# Reshaping a minibinder against a hemerythrin domain

A lone tyrosine marked the binding site, offering both a flat ring for packing and a hydroxyl for hydrogen bonding. It belonged to the target, a hemerythrin HHE cation binding domain-containing protein from Corynebacterium. All structures and binding effects described here were predicted by computer, not measured in a laboratory.

Target sequence: MEALRRHIYLEEEIVFPHLQRGTLMMPLMVMREEHGQLWQRIDAHAESVQNQSGEPNKVEEICPEILALLDRHNQKEEPIIYPHMDADLSSDDQEKIRDLLAGGAMPSDWVCEAMR

Starting binder: MSRPRRRPRPSAAEILRAVERQFRRRYRRAVRRVGRLPGPERAEEYLELMEEIDEELEELERRLAQ

Folding the sequences together gives this model.
Amino acid sequence: MEALRRHIYLEEEIVFPHLQRGTLMMPLMVMREEHGQLWQRIDAHAESVQNQSGEPNKVEEICPEILALLDRHNQKEEPIIYPHMDADLSSDDQEKIRDLLAGGAMPSDWVCEAMR
Amino acid sequence: MSRPRRRPRPSAAEILRAVERQFRRRYRRAVRRVGRLPGPERAEEYLELMEEIDEELEELERRLAQ
Repeated sequence: MEALRRHIYLEEEIVFPHLQRGTLMMPLMVMREEHGQLWQRIDAHAESVQNQSGEPNKVEEICPEILALLDRHNQKEEPIIYPHMDADLSSDDQEKIRDLLAGGAMPSDWVCEAMR
Repeated sequence: MSRPRRRPRPSAAEILRAVERQFRRRYRRAVRRVGRLPGPERAEEYLELMEEIDEELEELERRLAQ
């Protein structure tokens, strides 16, 4: 699940600030809220894994919830947000994203905005 | 002379779209398969699956970002 956290990080810290205008303000609010819902379930999954508590019902509940949230999130994100990245991000910002995806680390204490 | 057939480097948006599509496809199929397993095996299979997905996605990201 760390790949999903890193995607949330790069979107909120590198992508969204450059798109936060006009007709995108409401969609970006929705994206940040859904990032919070995802983040909460990722934390719950990690806790279940770490504890190995014999709460297998929690793992079986959380995984379908993450999938459903991802389906709804991606259905909005792909057609609304991603088309603006190539046009609106600078070359420097696109390279920051590449460096993260090529093996860079997000800050270990970072949490998405909705969880602050 | 004709140029070698190398793929251009994908944009950041193309990488993210590919990774999200792979994650969603992989996750959805795996959750359905694991959901049909009996009892306590389901939790262990979910845990193993999450590790596999994380490794696959990181490899895809690294490959596409280079």

The binder had 66 residues, with a leading loop and two helices. Its first helix crossed that tyrosine, the target's Tyr82, while its second ran past the target's Cys63, Met1 and Leu101. Each design was built from the best design so far and compared with it.

## The leading loop and the target's amino terminus

In the variant with p.Pro10Tyr and p.Asp54Glu, predicted recognition of the target was about equal to that of the starting binder. Loop position 10 kept its hydrogen bond to the target's Arg98, a backbone interaction that needs no particular side chain. In the second helix, Asp54 had bonded to the backbone of the target's Met1, and the longer glutamate also reached that of Glu2 and Ala3. The binder lost other contacts with Arg98, however. Neither replacement was kept.

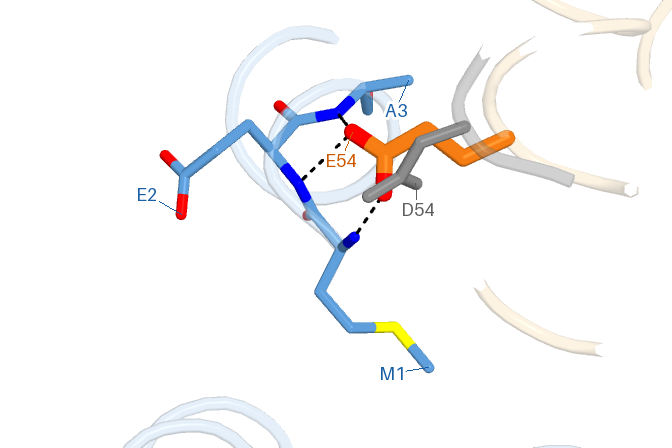
Close-up of p.Asp54Glu, with the old side chain gray, the new one orange and the target's Met1, Glu2 and Ala3 blue. In every panel, a dashed line is a polar contact in that particular model; the text follows the consensus of the predictions, so the two can differ.

## The first helix along Tyr82 and Leu70

Given p.Arg17Gln, predicted binding stayed roughly level. Glutamine lay against the target's Tyr82 as arginine had, suggesting that this contact did not need a positive charge. Arg17 was retained.

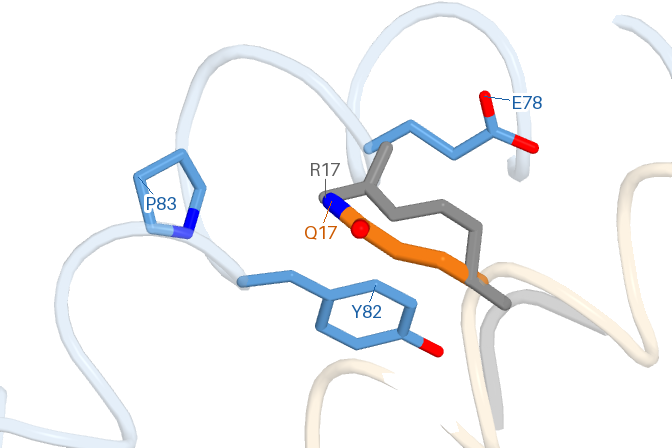
p.Arg17Gln beside the target's Glu78, Tyr82 and Pro83.

For p.Arg28Met, the computed verdict was neutral. Arginine had formed a salt bridge with the target's Asp71, which the uncharged methionine only grazed. The bridge may have been worth little, as is common near water, or new hydrogen bonds from the binder's Ala12 and Asp54 may have compensated. The starting binder remained the reference.

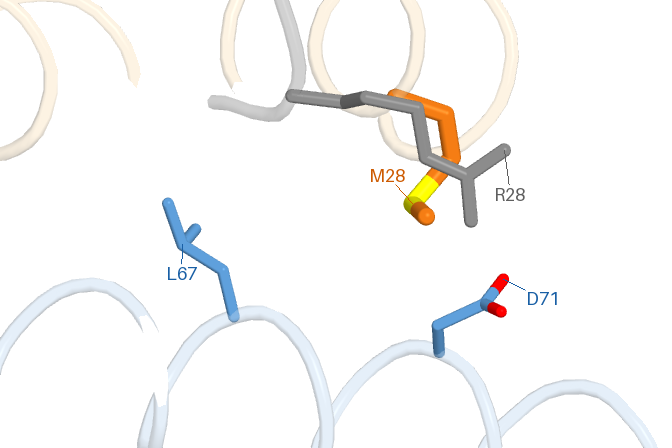
p.Arg28Met near the target's Leu67 and Asp71.

The variant carrying p.Glu20Gln and p.Ala65Asp was predicted to bind less strongly than the best design so far. Glu20 had sat near the target's acidic Glu11, Glu77 and Glu78; glutamine removed that like-charge pairing and hydrogen-bonded to His7, Glu77 and Tyr82. At the binder's far end, Ala65 had touched the target's Arg98, Leu101 and Ala102, whereas aspartate touched only Ala102. That loss may have outweighed any benefit at position 20, but the effects could not be separated. Both replacements were discarded.

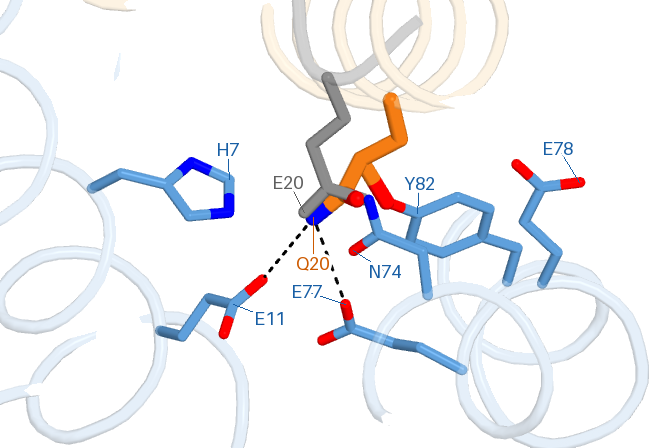
p.Glu20Gln among the target's His7, Glu11, Asn74, Glu77, Glu78 and Tyr82.

Introduced into the binder, p.Arg17Glu was an essentially neutral change for predicted binding, and was not adopted. Glutamate still rested on the target's Tyr82. Since positive, neutral and negative side chains fared alike here, the contact probably relied on the methylene groups they share.

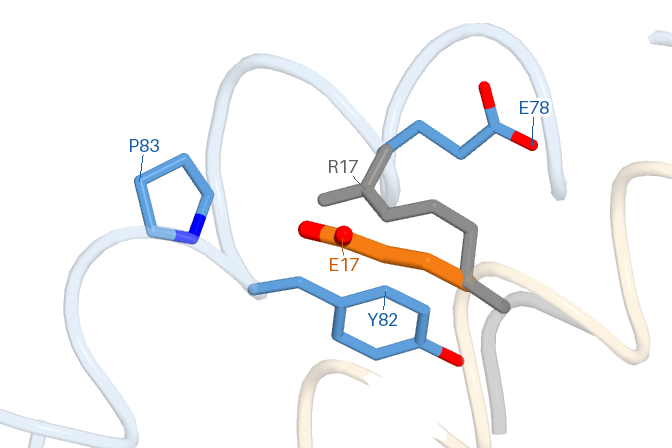
p.Arg17Glu beside the target's Glu78, Tyr82 and Pro83.

With p.Leu16Asn, the binder was expected to bind less tightly. Leucine had nestled against the target's Tyr82, Met85 and Leu101. Asparagine made hydrogen bonds to His7, Glu11 and Tyr82 but lost Met85 and Leu101. A polar group must shed water to enter an interface, so its new bonds probably failed to repay the lost hydrophobic packing. Leu16 stayed.

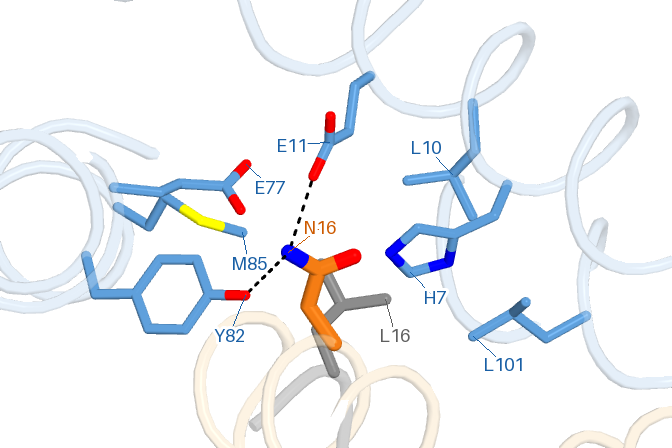
p.Leu16Asn with the target's His7, Glu11, Tyr82, Met85 and Leu101.

In the p.Phe23Arg variant, predicted recognition of the target improved. Phenylalanine had touched the target's Leu70, and arginine touched both Leu70 and Leu4, presumably through its long hydrocarbon stem. Nearby, the binder's Glu20 gained a hydrogen bond to the target's His7 and no longer sat close to Glu77 and Glu78. Broader packing and reduced repulsion may both have helped. This became the best design so far.

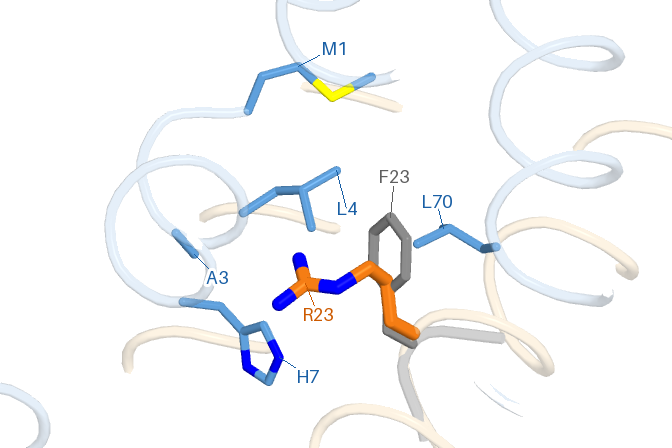
p.Phe23Arg among the target's Met1, Ala3, Leu4, His7 and Leu70.

Predicted binding rose again with p.Glu20Ile, which was carried forward alongside Arg23. Isoleucine gave up glutamate's hydrogen bond to the target's His7 but still leaned on that residue, and added contact with Leu70. The likely advantage was nonpolar packing without a negative charge beside an acidic stretch of the target.

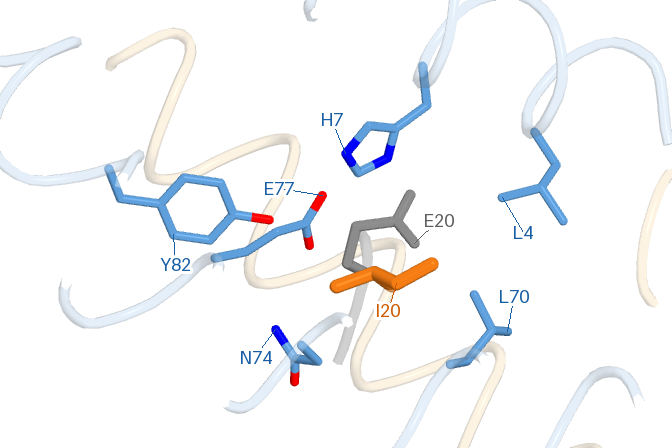
p.Glu20Ile with the target's His7, Leu70, Asn74, Glu77 and Tyr82.

## Contacts near Asp86 and Pro56

The computed verdict on p.Ser11Lys was a large loss. In the loop just before the first helix, serine had hydrogen-bonded to the target's Asp86. Lysine merely brushed Asp86, Gln94 and Arg98, despite a charge that might seem to suit aspartate. A short, well-placed hydroxyl apparently mattered more than opposite charge, and serine may also have capped the helix. Ser11 was retained.

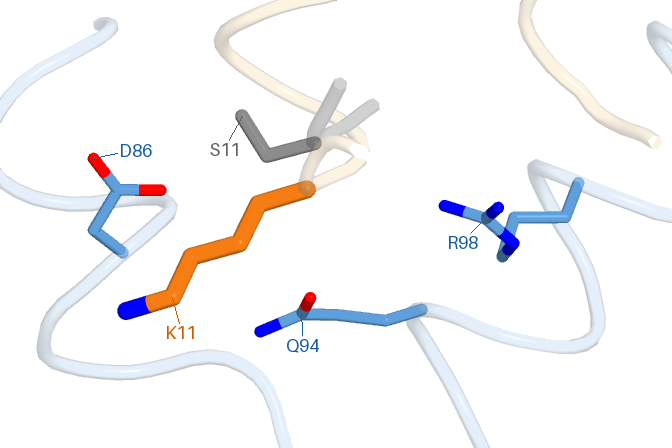
p.Ser11Lys near the target's Asp86, Gln94 and Arg98.

The p.Ala43Leu variant was predicted to bind far less strongly than the best design so far, and was dropped. Early in the second helix, alanine had fitted against the target's Pro56 and Val59; leucine kept only Val59. Contacts also shifted along the first helix, where the binder's Arg24 left the target's Leu67 and Leu70. Extra bulk in a tight spot may have displaced the whole binder.

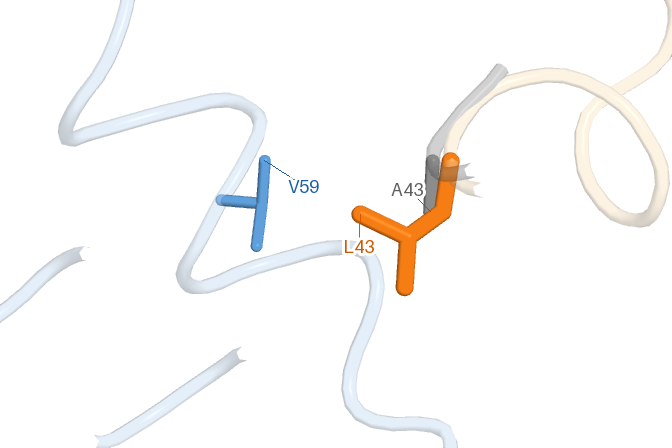
p.Ala43Leu beside the target's Val59, with the old binder laid onto the new pose.

## Around Met85 and the target's first helix

Introduced together, p.Leu16Met and p.Asp54Glu were an improvement for predicted binding. Methionine kept leucine's contacts with the target's Leu10, Tyr82 and Met85, trading His7 and Leu101 for Glu11. Glu54 still rested on the target's Met1, but bonded to the backbone of Leu4 instead of Met1. The binder's Ile20 also shifted from the target's Leu70 toward Asn74, Glu77 and Glu78.

Flexible, nonpolar methionine plausibly suited the patch where asparagine had fared poorly. Yet neither replacement was tried alone, and the earlier neutral design containing Glu54 had a different background, so the credit stayed shared. Both entered the best design so far.

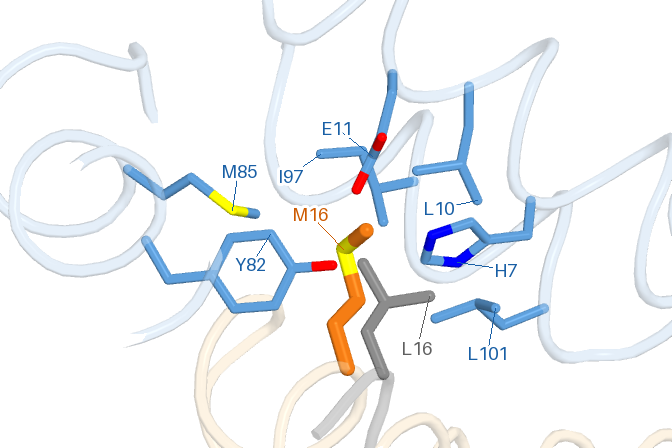
p.Leu16Met among the target's His7, Leu10, Glu11, Tyr82, Met85 and Leu101.

With p.Ala12Val, the binder was expected to bind about as tightly. Valine kept alanine's contact with the target's Ile97 and added Gln94, while the binder's neighboring Ala13 lost touch with the target's Met85. The changes may have cancelled out, and Ala12 stayed.

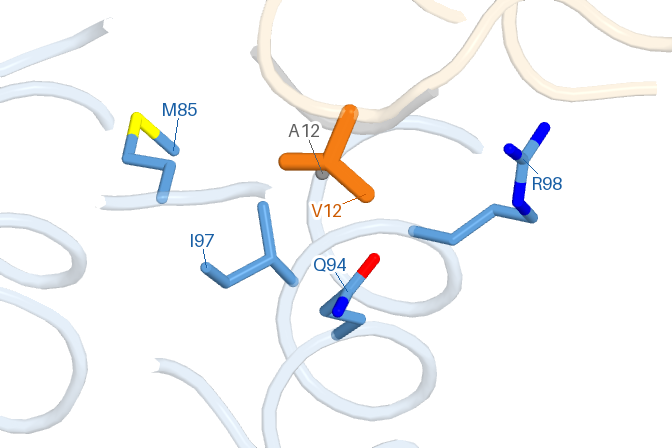
p.Ala12Val near the target's Met85, Gln94, Ile97 and Arg98.

In the variant combining p.Glu54Lys and p.Glu58Gln, predicted recognition was much poorer. Glu54 had engaged the target's Met1 and Leu4 backbone, and Glu58 had formed a salt bridge with its Arg6. Neither new residue held a lasting contact. Backbone NH groups near a helix's start and an arginine both favor acidic partners, which probably explained the loss, although each replacement's share was unknown. Both glutamates were retained.

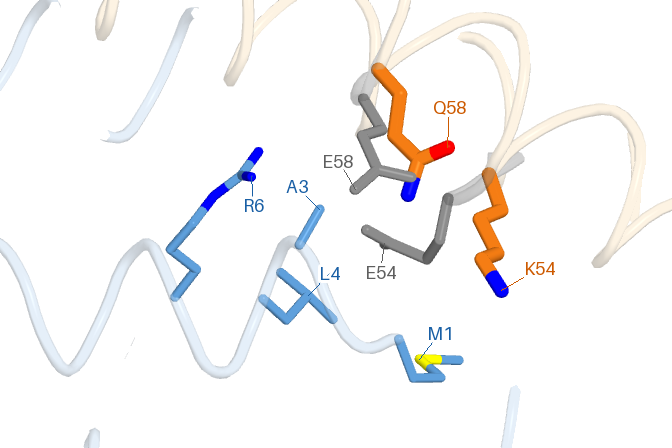
p.Glu54Lys and p.Glu58Gln opposite the target's Met1, Ala3, Leu4 and Arg6.

Given p.Arg9Gln and p.Ala12Leu, predicted binding stayed about level. Glutamine ended Arg9's like-charge encounter with the target's Arg98, but also its packing there. Leucine extended position 12's reach from the target's Ile97 to Met85, Asp86, Gln94 and Arg98, while the binder's Ala13 and Ile15 lost the target's Met85 and Leu101, respectively. As with valine, a larger side chain seemed to redistribute packing without net benefit. The pair was not kept.

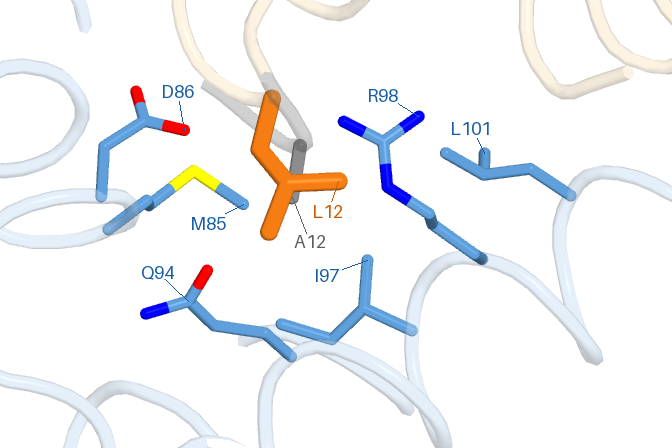
p.Ala12Leu among the target's Met85, Asp86, Gln94, Ile97, Arg98 and Leu101.

## The second helix at His45 and Leu101

For p.Glu51Gln with p.Arg62Ser, the computed verdict was a large loss. Glu51 had packed against and hydrogen-bonded to the target's His45, whereas glutamine made no stable contact. Arg62 had lain on the target's Ala102 and shared a backbone hydrogen bond with Leu101; serine hardly reached either. The binder's Ile20 also lost several partners, including the target's Tyr82. Either replacement could have loosened the fit, and both were discarded.

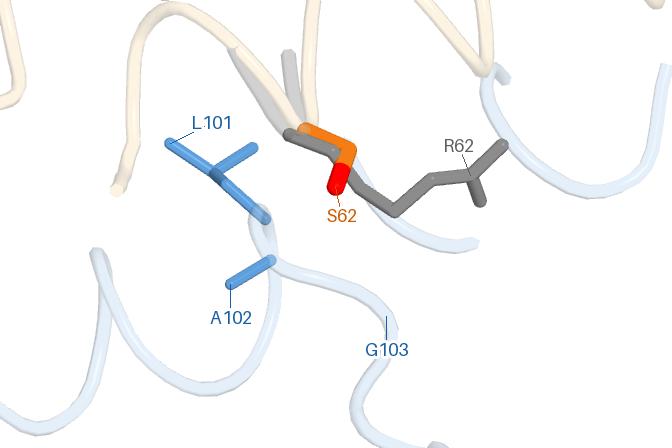
p.Arg62Ser near the target's Leu101, Ala102 and Gly103.

The variant with p.Ala43Arg and p.Leu47Ile was predicted to bind less strongly, and was set aside. Arginine bonded to the backbone of the target's Ser48 but lost alanine's packing on Pro56 and Val59. Leu47 had contacted the target's His45, Ser48, Val49 and Val59, of which isoleucine kept only Val49. Bulk at position 43 may again have hurt, though isoleucine's branching close to the backbone could also have spoiled the fit.

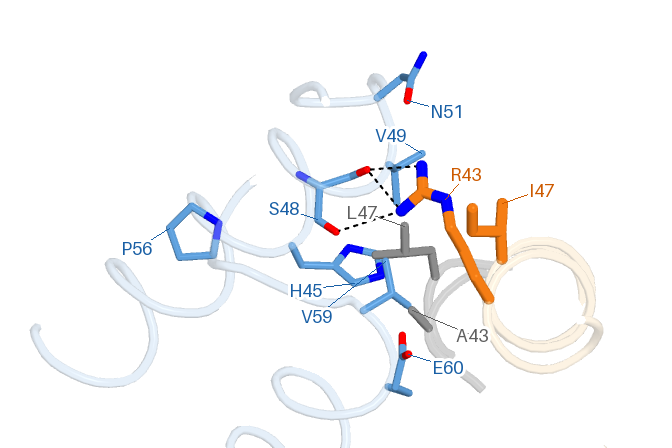
p.Ala43Arg and p.Leu47Ile with the target's His45, Ser48, Val49, Pro56 and Val59.

## What the target wanted

The best design overall carried p.Leu16Met, p.Glu20Ile, p.Phe23Arg and p.Asp54Glu. It was predicted to bind far better than the starting binder, with a confidently modelled interface.

Final binder: MSRPRRRPRPSAAEIMRAVIRQRRRRYRRAVRRVGRLPGPERAEEYLELMEEIEEELEELERRLAQ

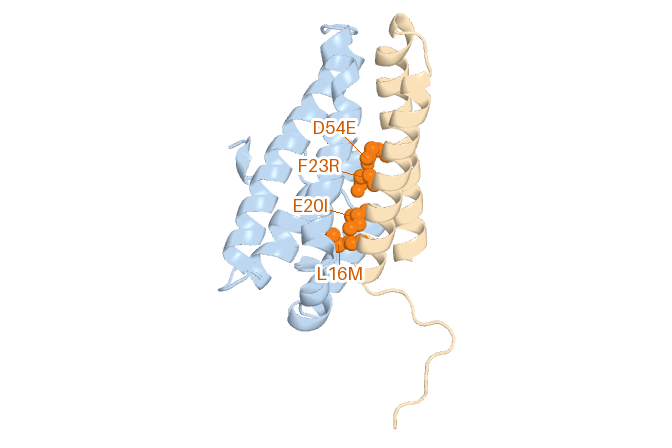
The final complex, with the target pale blue, the binder pale orange and the side chains that differ from the start as orange spheres.

On the binder's first helix, the predictions favored nonpolar side chains at 16 and 20, around the target's Tyr82, and arginine at 23, across its Leu4 and Leu70. Just before that helix, they favored serine at 11 for the target's Asp86. Binder positions 12, 17 and 28 tolerated the replacements tried, without gain.

On the second helix, they favored a small alanine at 43. Paired replacements gave less direct support for acidic residues at 54 and 58, facing the target's amino terminus and Arg6, and for keeping the binder's Leu47, Glu51, Arg62 and Ala65.

The predictions argued against a small polar residue at 16, glutamate at 20, lysine at 11, bulk at 43, and removing both acids at 54 and 58. Added hydrogen bonds brought no predicted gain in the designs that also gave up close hydrophobic packing at 16, 43 or 65.